Client: The target is a YjbQ family protein from Lachnoclostridium.

Target sequence: MFVQKTVIYQEGNGFDITGEIVRAVKESGIKEGLCCVTALSEHTGIVCVPEKRQEILADIWEDLERILPPRTNYKDSSDPARCAGRSKAALTESSKDFIIHEGEVRTWGNVYLLHFSQEEEGRYAITCCG

Starting minibinder sequence: QSYYMSDEEFNREYQRRSNRLIEKNEGIYSPSTLERLVKKLYKVMKPVRDEQREEERERERERERER

Predicted starting complex, target first:
């Protein structure tokens, strides 16, 4: 089993990790198996978008901000931006699982990390299992 | 804030990811191949959950020392 962990310090939607996934699969030497991408922090989400369509990613980010604003009446009494960020991450999913076949990984387009916190670091893992 | 799944949450997440893996790949891979991949998914998920539990135990011990 091959595991690569990475830390993100910046809030944003521009973290294309597709290349990191491909590199991890190559370094693993696995020819048949799974490549699993997991968010390890509560303010981080994972999305797949077609072929570097940044406009789709920007739309997703803006839609999330519209439906999950930093409102003041969250049941959790902590900072509203922090509460909204947690909810955004919960809606964007914490994992994506890809098949490794003939030493190649199929990612269904480009894989992006969205990180919804300015104060907390974001962490994710790429795990290859053959 | 702790990122830690209960046994019930872990089993639901495992089932959810298994179903998604099957749905996205049925018709491409055989049922027996997908079953083997689902078992590999469990092998990936369990160590991650075990590490998160240990990290939470370490945070709890640190809080106890600070007080």
């Amino acid at each position: 089993m091959f595991v690569q962990k990475t830390v993100i310090y910046q809030e944003g939607n521009g973290f294309d990790i597709t290349g990191e996934i491909v590199r991890a699969v190559k370094e693993s030497g696995i020819k048949e198996g799974l490549c699993c991408v997991t968010a390890l922090s509560e303010h981080t989400g994972i999305v797949c978008v077609p072929e570097k369509r940044q406009e789709i990613l920007a739309d997703i980010w803006e839609d999330l901000e519209r439906i999950l604003p930093p409102r003041t009446n969250y049941k959790d009494s902590s900072d509203p931006a922090r509460c909204a960020g947690r909810s955004k991450a919960a809606l964007t999913e914490s994992s994506k699982d890809f098949i490794i076949h003939e030493g190649e990984v199929r990612t269904w387009g480009n894989v992006y990390l969205l990180h919804f916190s300015q104060e907390e670091e974001g962490r994710y893992a790429i795990t290859c299992c053959g | 804030q702790s990122y830690y799944m209960s046994d019930e949450e872990f089993n639901r997440e495992y089932q959810r990811r298994s179903n998604r893996l099957i749905e996205k790949n049925e018709g491409i891979y055989s049922p027996s191949t997908l079953e083997r991949l689902v078992k590999k998914l469990y092998k990936v998920m369990k160590p991650v959950r075990d590490e998160q539990r240990e990290e939470e135990r370490e945070r709890e011990r640190e809080r106890e020392r600070e007080r």

Consultant: All the structures and binding outcomes we discuss are computed, not measured.

Client: The first step changes the binder's lysine 40 to glutamate and lysine 43 to histidine. What happens?

Consultant: Predicted binding is reduced, so the starting design remains our baseline. In the binder's second helix, Lys40 lies against target Gly33, Leu34, Cys129 and Gly130, hydrogen bonding to the Gly130 backbone. Glu40 keeps only the Cys129 contact, His43 finds no steady partner, and the binder shifts. A charged glutamate cannot donate a hydrogen bond as lysine does, which may contribute.

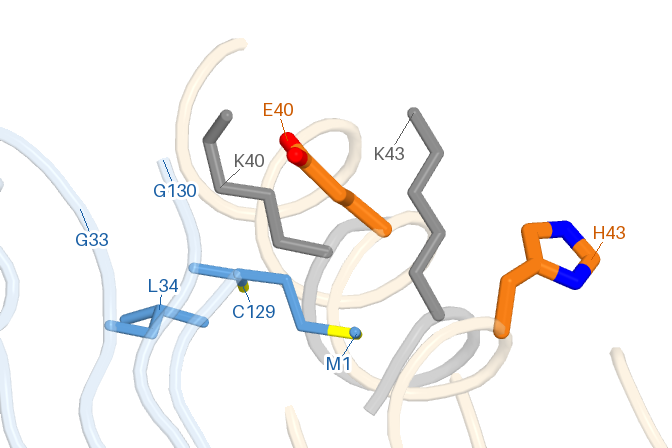
Lysine 40 to glutamate and lysine 43 to histidine, with old side chains gray, new ones orange, and target Met1, Gly33, Leu34, Cys129 and Gly130 blue. In every panel, a dashed line is a polar contact in that particular model; only those that persist from model to model count as bonds in the text.

Client: What about lysine 43 to tryptophan with glutamine 52 to asparagine?

Consultant: That scores below the baseline. Binder Lys43 only grazes target Met1 and Cys129, and the larger tryptophan makes no lasting contact. Position 52, further along the second helix, has no steady partner before or after. The contacts don't explain this loss.

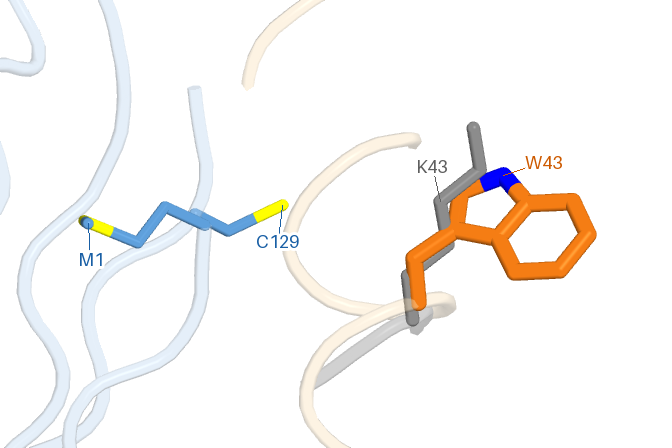
Lysine 43 to tryptophan, beside target Met1 and Cys129.

Client: And glutamine 1 to glycine with arginine 17 to glutamate?

Consultant: Predicted binding is greatly reduced, and the binder cannot be placed reliably. Its Gln1 merely brushes target Glu42, but Arg17, in the first helix, packs against and hydrogen bonds to target Ser95 and forms a salt bridge with Asp97. Putting a negative charge opposite that aspartate is the likelier cause.

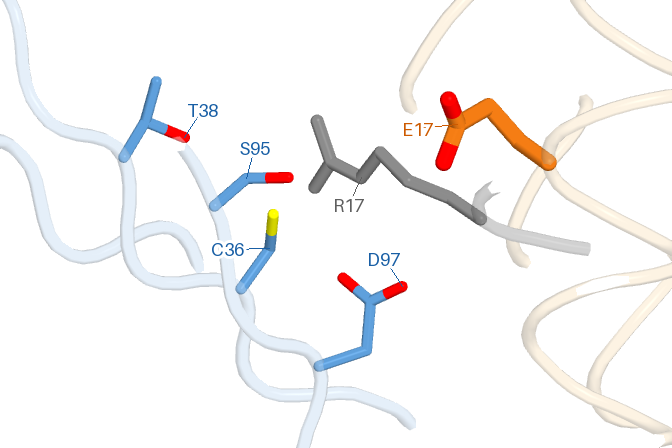
Arginine 17 to glutamate, with target Cys36, Thr38, Ser95 and Asp97.

Client: How do arginine 17 to proline and arginine 20 to histidine fare?

Consultant: The modelled interface deteriorates. Pro17 loses the arginine's links to target Ser95 and Asp97, while position 20 trades a salt bridge with target Glu93 for packing against Trp108. The binder shifts, bringing its Ile28 onto target His101. Proline also tends to disrupt helices, so both backbone strain and lost charge pairs could matter.

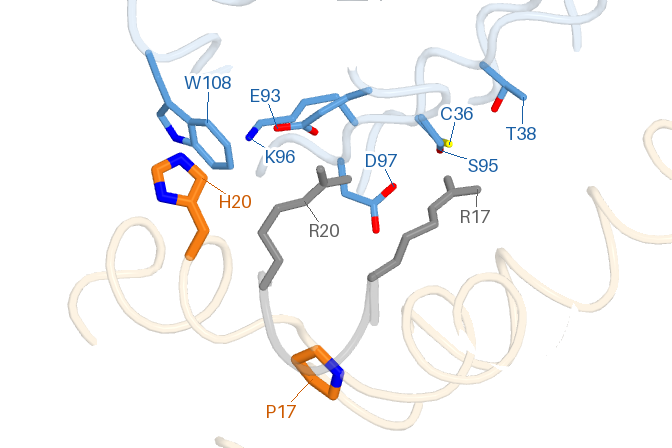
Arginine 17 to proline and arginine 20 to histidine, with target residues including Glu93, Ser95, Asp97 and Trp108.

Client: What comes of tyrosine 29 to leucine with glutamate 51 to tyrosine?

Consultant: The pair is predicted to diminish binding. Tyr29, in a binder loop, rests on target Ile99, and the shorter leucine loses that contact. In the second helix, Tyr51 reaches target Gln4 and Leu40, where glutamate had no steady partner. That helix gains other packing too, so added contacts need not mean a better design.

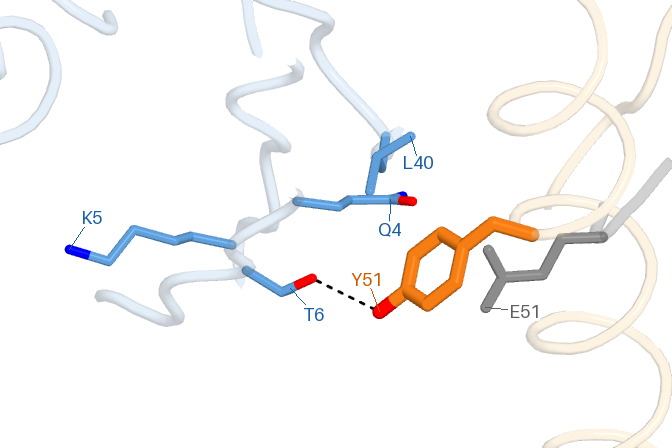
Glutamate 51 to tyrosine, near target Gln4, Lys5, Thr6 and Leu40.

Client: Suppose we change arginine 17 to tyrosine and arginine 20 to aspartate.

Consultant: That is predicted to destabilize the complex severely, leaving no dependable binding arrangement. In the baseline, these arginines pair with target Asp97 and Glu93. Removing both positive charges and adding a negative one probably makes the first helix a poor match for this acidic patch.

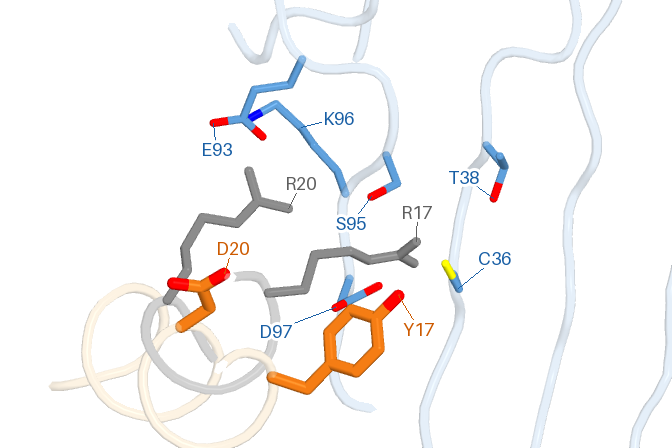
Arginine 17 to tyrosine and arginine 20 to aspartate, with target residues including Glu93, Ser95 and Asp97.

Client: What does tyrosine 29 to glutamine do alongside glutamate 51 to aspartate?

Consultant: This step scores below the baseline. Gln29 still touches target Ile99, and Asp51 gains a salt bridge with target Lys5, but binder Val44 loses target Cys129. A polar glutamine may cover isoleucine less well than an aromatic ring does, though the contacts don't settle the cause.

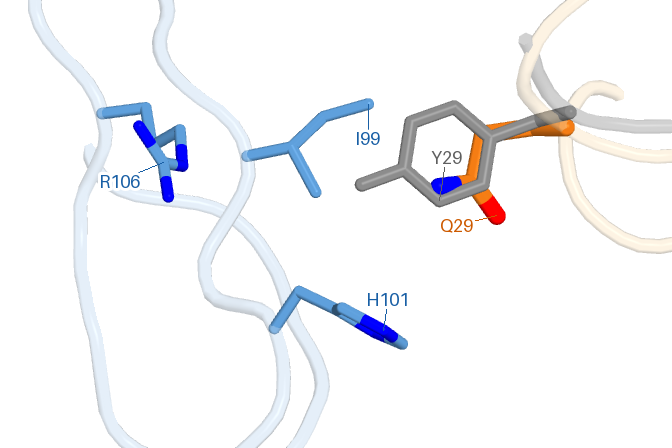
Tyrosine 29 to glutamine, beside target Ile99, His101 and Arg106.

Client: And leucine 21 to glutamate with tyrosine 29 to phenylalanine?

Consultant: Predicted binding is sharply reduced, with no trustworthy placement of the binder. Its Leu21, in the first helix, sits against the hydrophobic target residues Leu34 and Ile99. Phenylalanine preserves the ring at position 29, so I suspect the glutamate, since burying a charge against nonpolar side chains is costly.

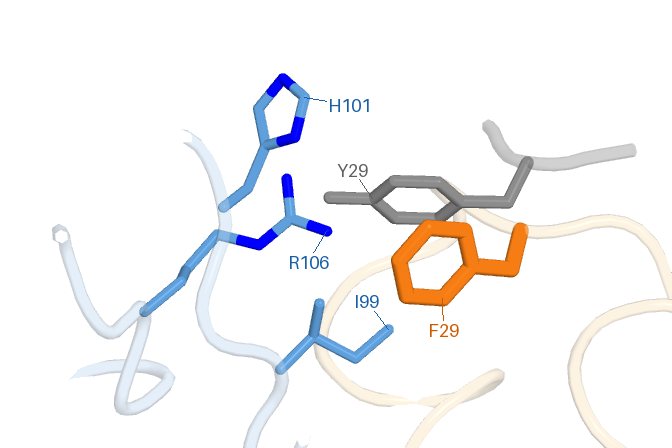
Tyrosine 29 to phenylalanine, overlaid on the earlier design's pose, with target Ile99, His101 and Arg106.

Client: How about glutamine 1 to lysine and arginine 17 to leucine?

Consultant: It scores far below the baseline, and the binder's position becomes uncertain. Leucine can pack, but cannot reproduce Arg17's hydrogen bond to target Ser95 or its salt bridge with Asp97. A new positive charge at the binder's tip is apparently no substitute.

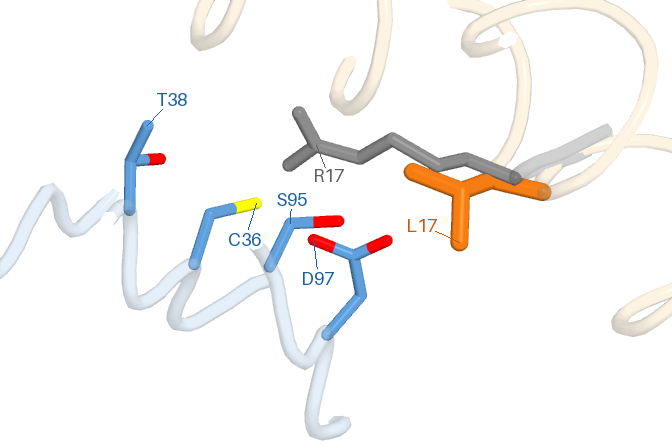
Arginine 17 to leucine, overlaid on the earlier design's pose, with target Cys36, Thr38, Ser95 and Asp97.

Client: What follows from tyrosine 3 to phenylalanine with valine 44 to methionine?

Consultant: These edits are predicted to destabilize the complex. Binder loop position 3 loses its contact with target Glu42. In the second helix, Val44 sits on target Cys36, Thr127 and Cys129, whereas Met44 exchanges Cys36 for target Met1. The binder shifts, and its Arg17 stops packing against target Ser95. Methionine may be too long here, but its effect isn't isolated.

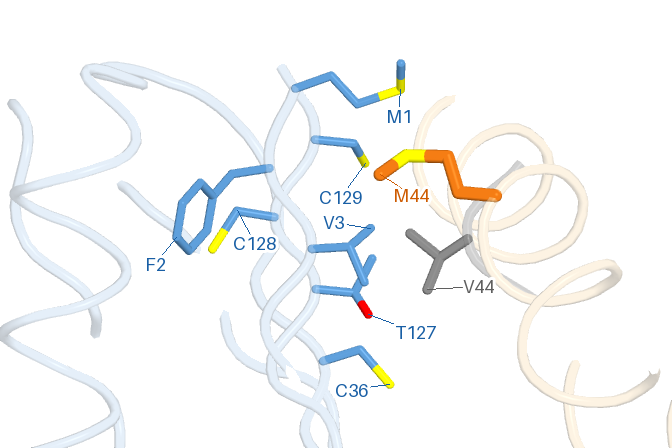
Valine 44 to methionine, with target residues including Met1, Cys36, Thr127 and Cys129.

Client: And serine 2 to asparagine with asparagine 25 to phenylalanine?

Consultant: The modelled interface deteriorates badly, and no reliable arrangement emerges. Binder Ser2 has no steady partner, while Asn25, in the first helix, lies against target Ile99. The binder's Leu21, Tyr29 and Leu37 also meet that isoleucine, so a bulky ring might crowd the site.

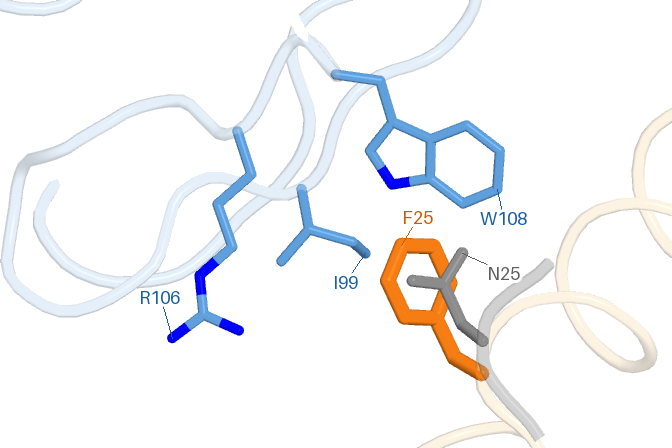
Asparagine 25 to phenylalanine, near target Ile99, Arg106 and Trp108.

Client: What about lysine 40 to leucine with valine 44 to alanine?

Consultant: Predicted binding is improved, and this becomes the baseline. Binder Leu40 keeps target Gly33, Cys129 and Gly130, giving up Leu34 and the backbone hydrogen bond. Ala44 retains target Cys36 and Thr127 but loses Cys129. Elsewhere, binder Arg36 gains a hydrogen bond to the backbone of target Glu32, and binder Gln52 meets target Leu40. Shorter nonpolar side chains may seat the second helix better, though the credit belongs to the pair.

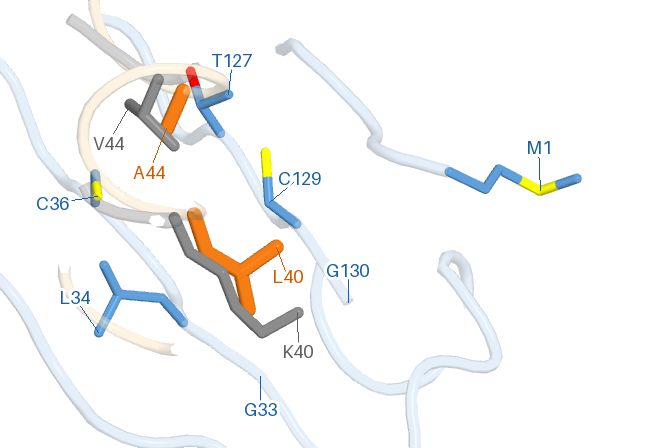
Lysine 40 to leucine and valine 44 to alanine, with target residues including Gly33, Cys36, Thr127 and Cys129.

Client: From that baseline, what do arginine 17 to alanine and asparagine 25 to alanine do?

Consultant: They are predicted to diminish binding greatly, and the binder has no well-defined placement. A methyl group cannot replace Arg17's polar links to target Ser95 and Asp97, and it offers target Ile99 less surface than Asn25 does. Either loss could contribute.

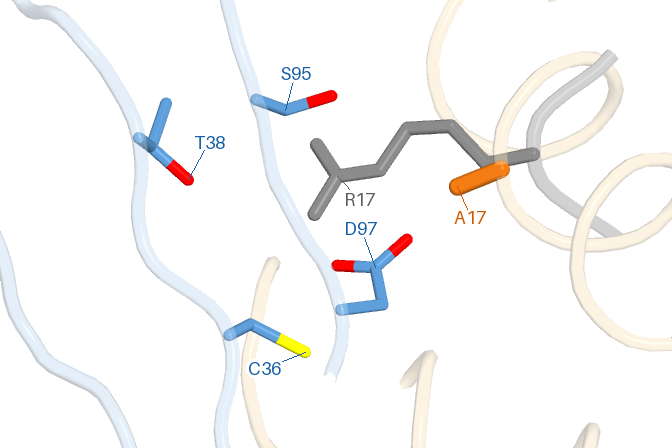
Arginine 17 to alanine, overlaid on the earlier design's pose, with target Cys36, Thr38, Ser95 and Asp97.

Client: And arginine 17 to leucine, now with glutamine 52 to aspartate?

Consultant: That scores far below the baseline, again without a dependable structure for the complex. Gln52's contact with target Leu40 may matter, but every replacement of binder Arg17 has accompanied a loss. This points to its bonds with target Ser95 and Asp97, although it is never edited alone.

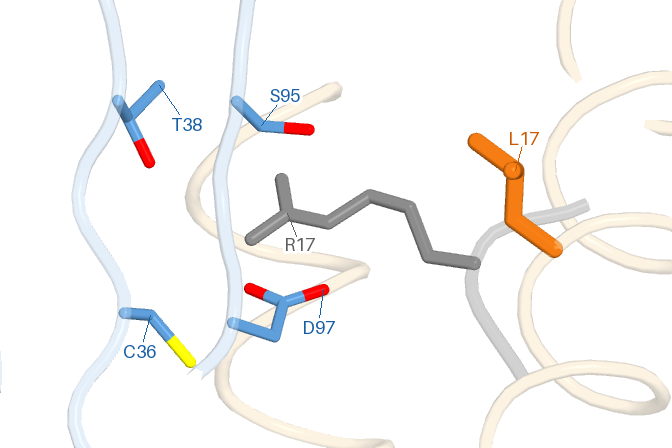
Arginine 17 to leucine, with this variant superimposed on the earlier pose beside target Cys36, Thr38, Ser95 and Asp97.

Client: How does arginine 20 to valine fare with glutamate 51 to aspartate?

Consultant: Predicted binding is essentially unchanged, so the baseline stays. Val20 loses the salt bridge with target Glu93, while Asp51 gains one with target Lys5. The two might offset each other, or binder Arg20 may simply matter less than Arg17.

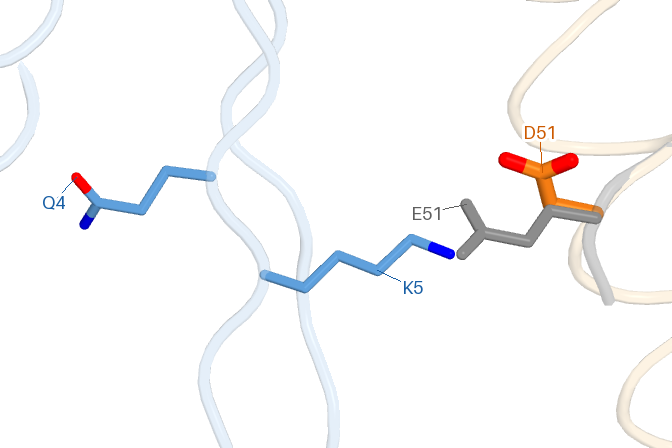
Glutamate 51 to aspartate, beside target Gln4 and Lys5.

Client: What of leucine 37 to serine and glutamine 52 to leucine?

Consultant: This step scores about level with the baseline and isn't kept. In the second helix, Ser37 holds on to target Ile99 but loses Gly33, and Leu52 touches target Leu40 as glutamine did. New packing elsewhere, including binder Ile28 against target Trp108, may compensate for the smaller side chain.

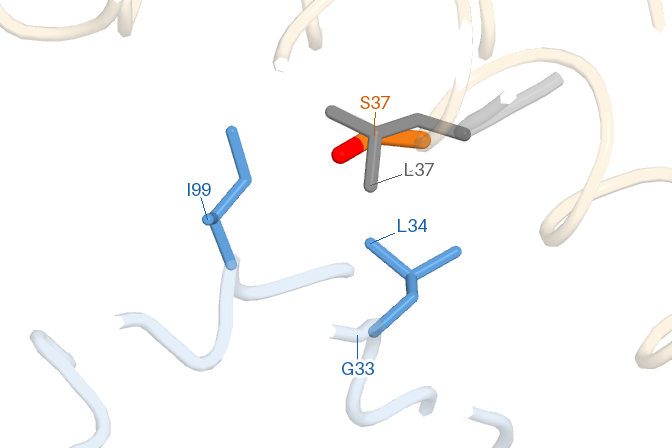
Leucine 37 to serine, with target Gly33, Leu34 and Ile99.

Client: And serine 2 to proline with arginine 49 to tryptophan?

Consultant: Together they are predicted to boost binding, and both enter the baseline. Neither loop position 2 nor second-helix position 49 steadily touches the target, before or after. The gains are hydrogen bonds from the first helix: Arg16 to target Ser95, Arg17 to target Thr38, and Arg20 to the Ser95 backbone. The effect looks indirect, and the contacts don't reveal how it arises.

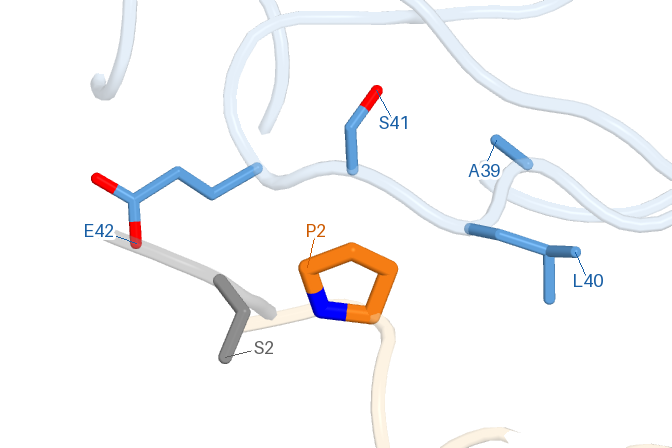
Serine 2 to proline, with the old binder overlaid on the new pose near target Ala39, Leu40, Ser41 and Glu42.

Client: What happens with glutamate 26 to proline and glutamate 51 to phenylalanine?

Consultant: The modelled interface deteriorates sharply. In this baseline, Glu51 has a salt bridge with target Lys5, which Phe51 trades for packing against target Gln4. The binder shifts, breaking the hydrogen bonds from its Arg16 to target Ser95 and its Arg17 to target Thr38. Position 26 has no steady target contact either way, but proline could reshape its loop, so either edit may be responsible.

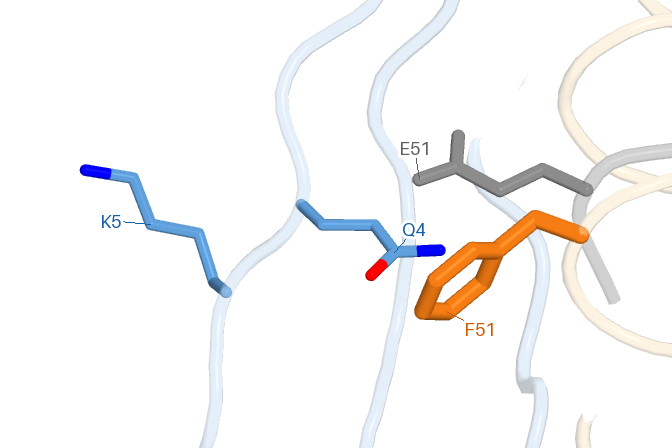
Glutamate 51 to phenylalanine, beside target Gln4 and Lys5.

Client: Which design comes out best overall?

Consultant: The one carrying serine 2 to proline, lysine 40 to leucine, valine 44 to alanine and arginine 49 to tryptophan. It scores above the start, and its interface is predicted with confidence.

Final sequence: QPYYMSDEEFNREYQRRSNRLIEKNEGIYSPSTLERLVKLLYKAMKPVWDEQREEERERERERERER

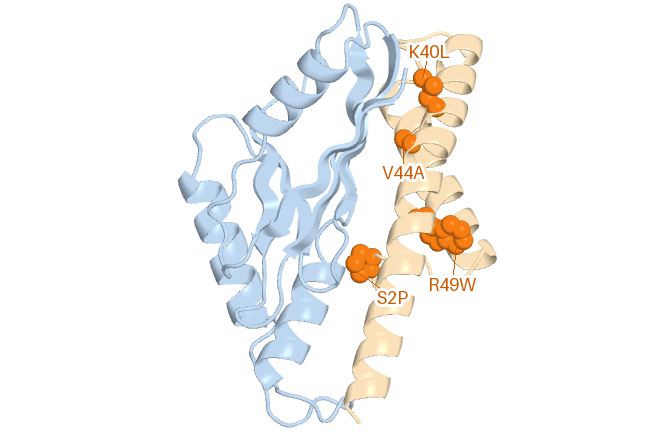
The whole final complex, with the target pale blue, the binder pale orange, and side chains that differ from the start as orange spheres.

Client: So what does this target want from a binder?

Consultant: The predictions favor arginines on the first helix facing target Glu93, Ser95 and Asp97. The case is strongest for Arg17, which supplies both charge and hydrogen bonds, while Arg20 appears replaceable in at least one pairing. Around target Leu34 and Ile99, they favor keeping the binder's hydrophobic Leu21, compact Asn25 and aromatic Tyr29.

On the second helix, they favor leucine 40 with alanine 44 against target Gly33, Cys36, Thr127 and Cys129, and an acidic residue at 51 near target Lys5. Binder Pro2 and Trp49 are favored together, despite making no steady target contact.

They argue against replacing Arg17, negative charge at 21 or 40, extra bulk at 25 or 44, an aromatic ring at 51, and proline at 26. Because the edits all come in pairs, each single-position preference remains an inference.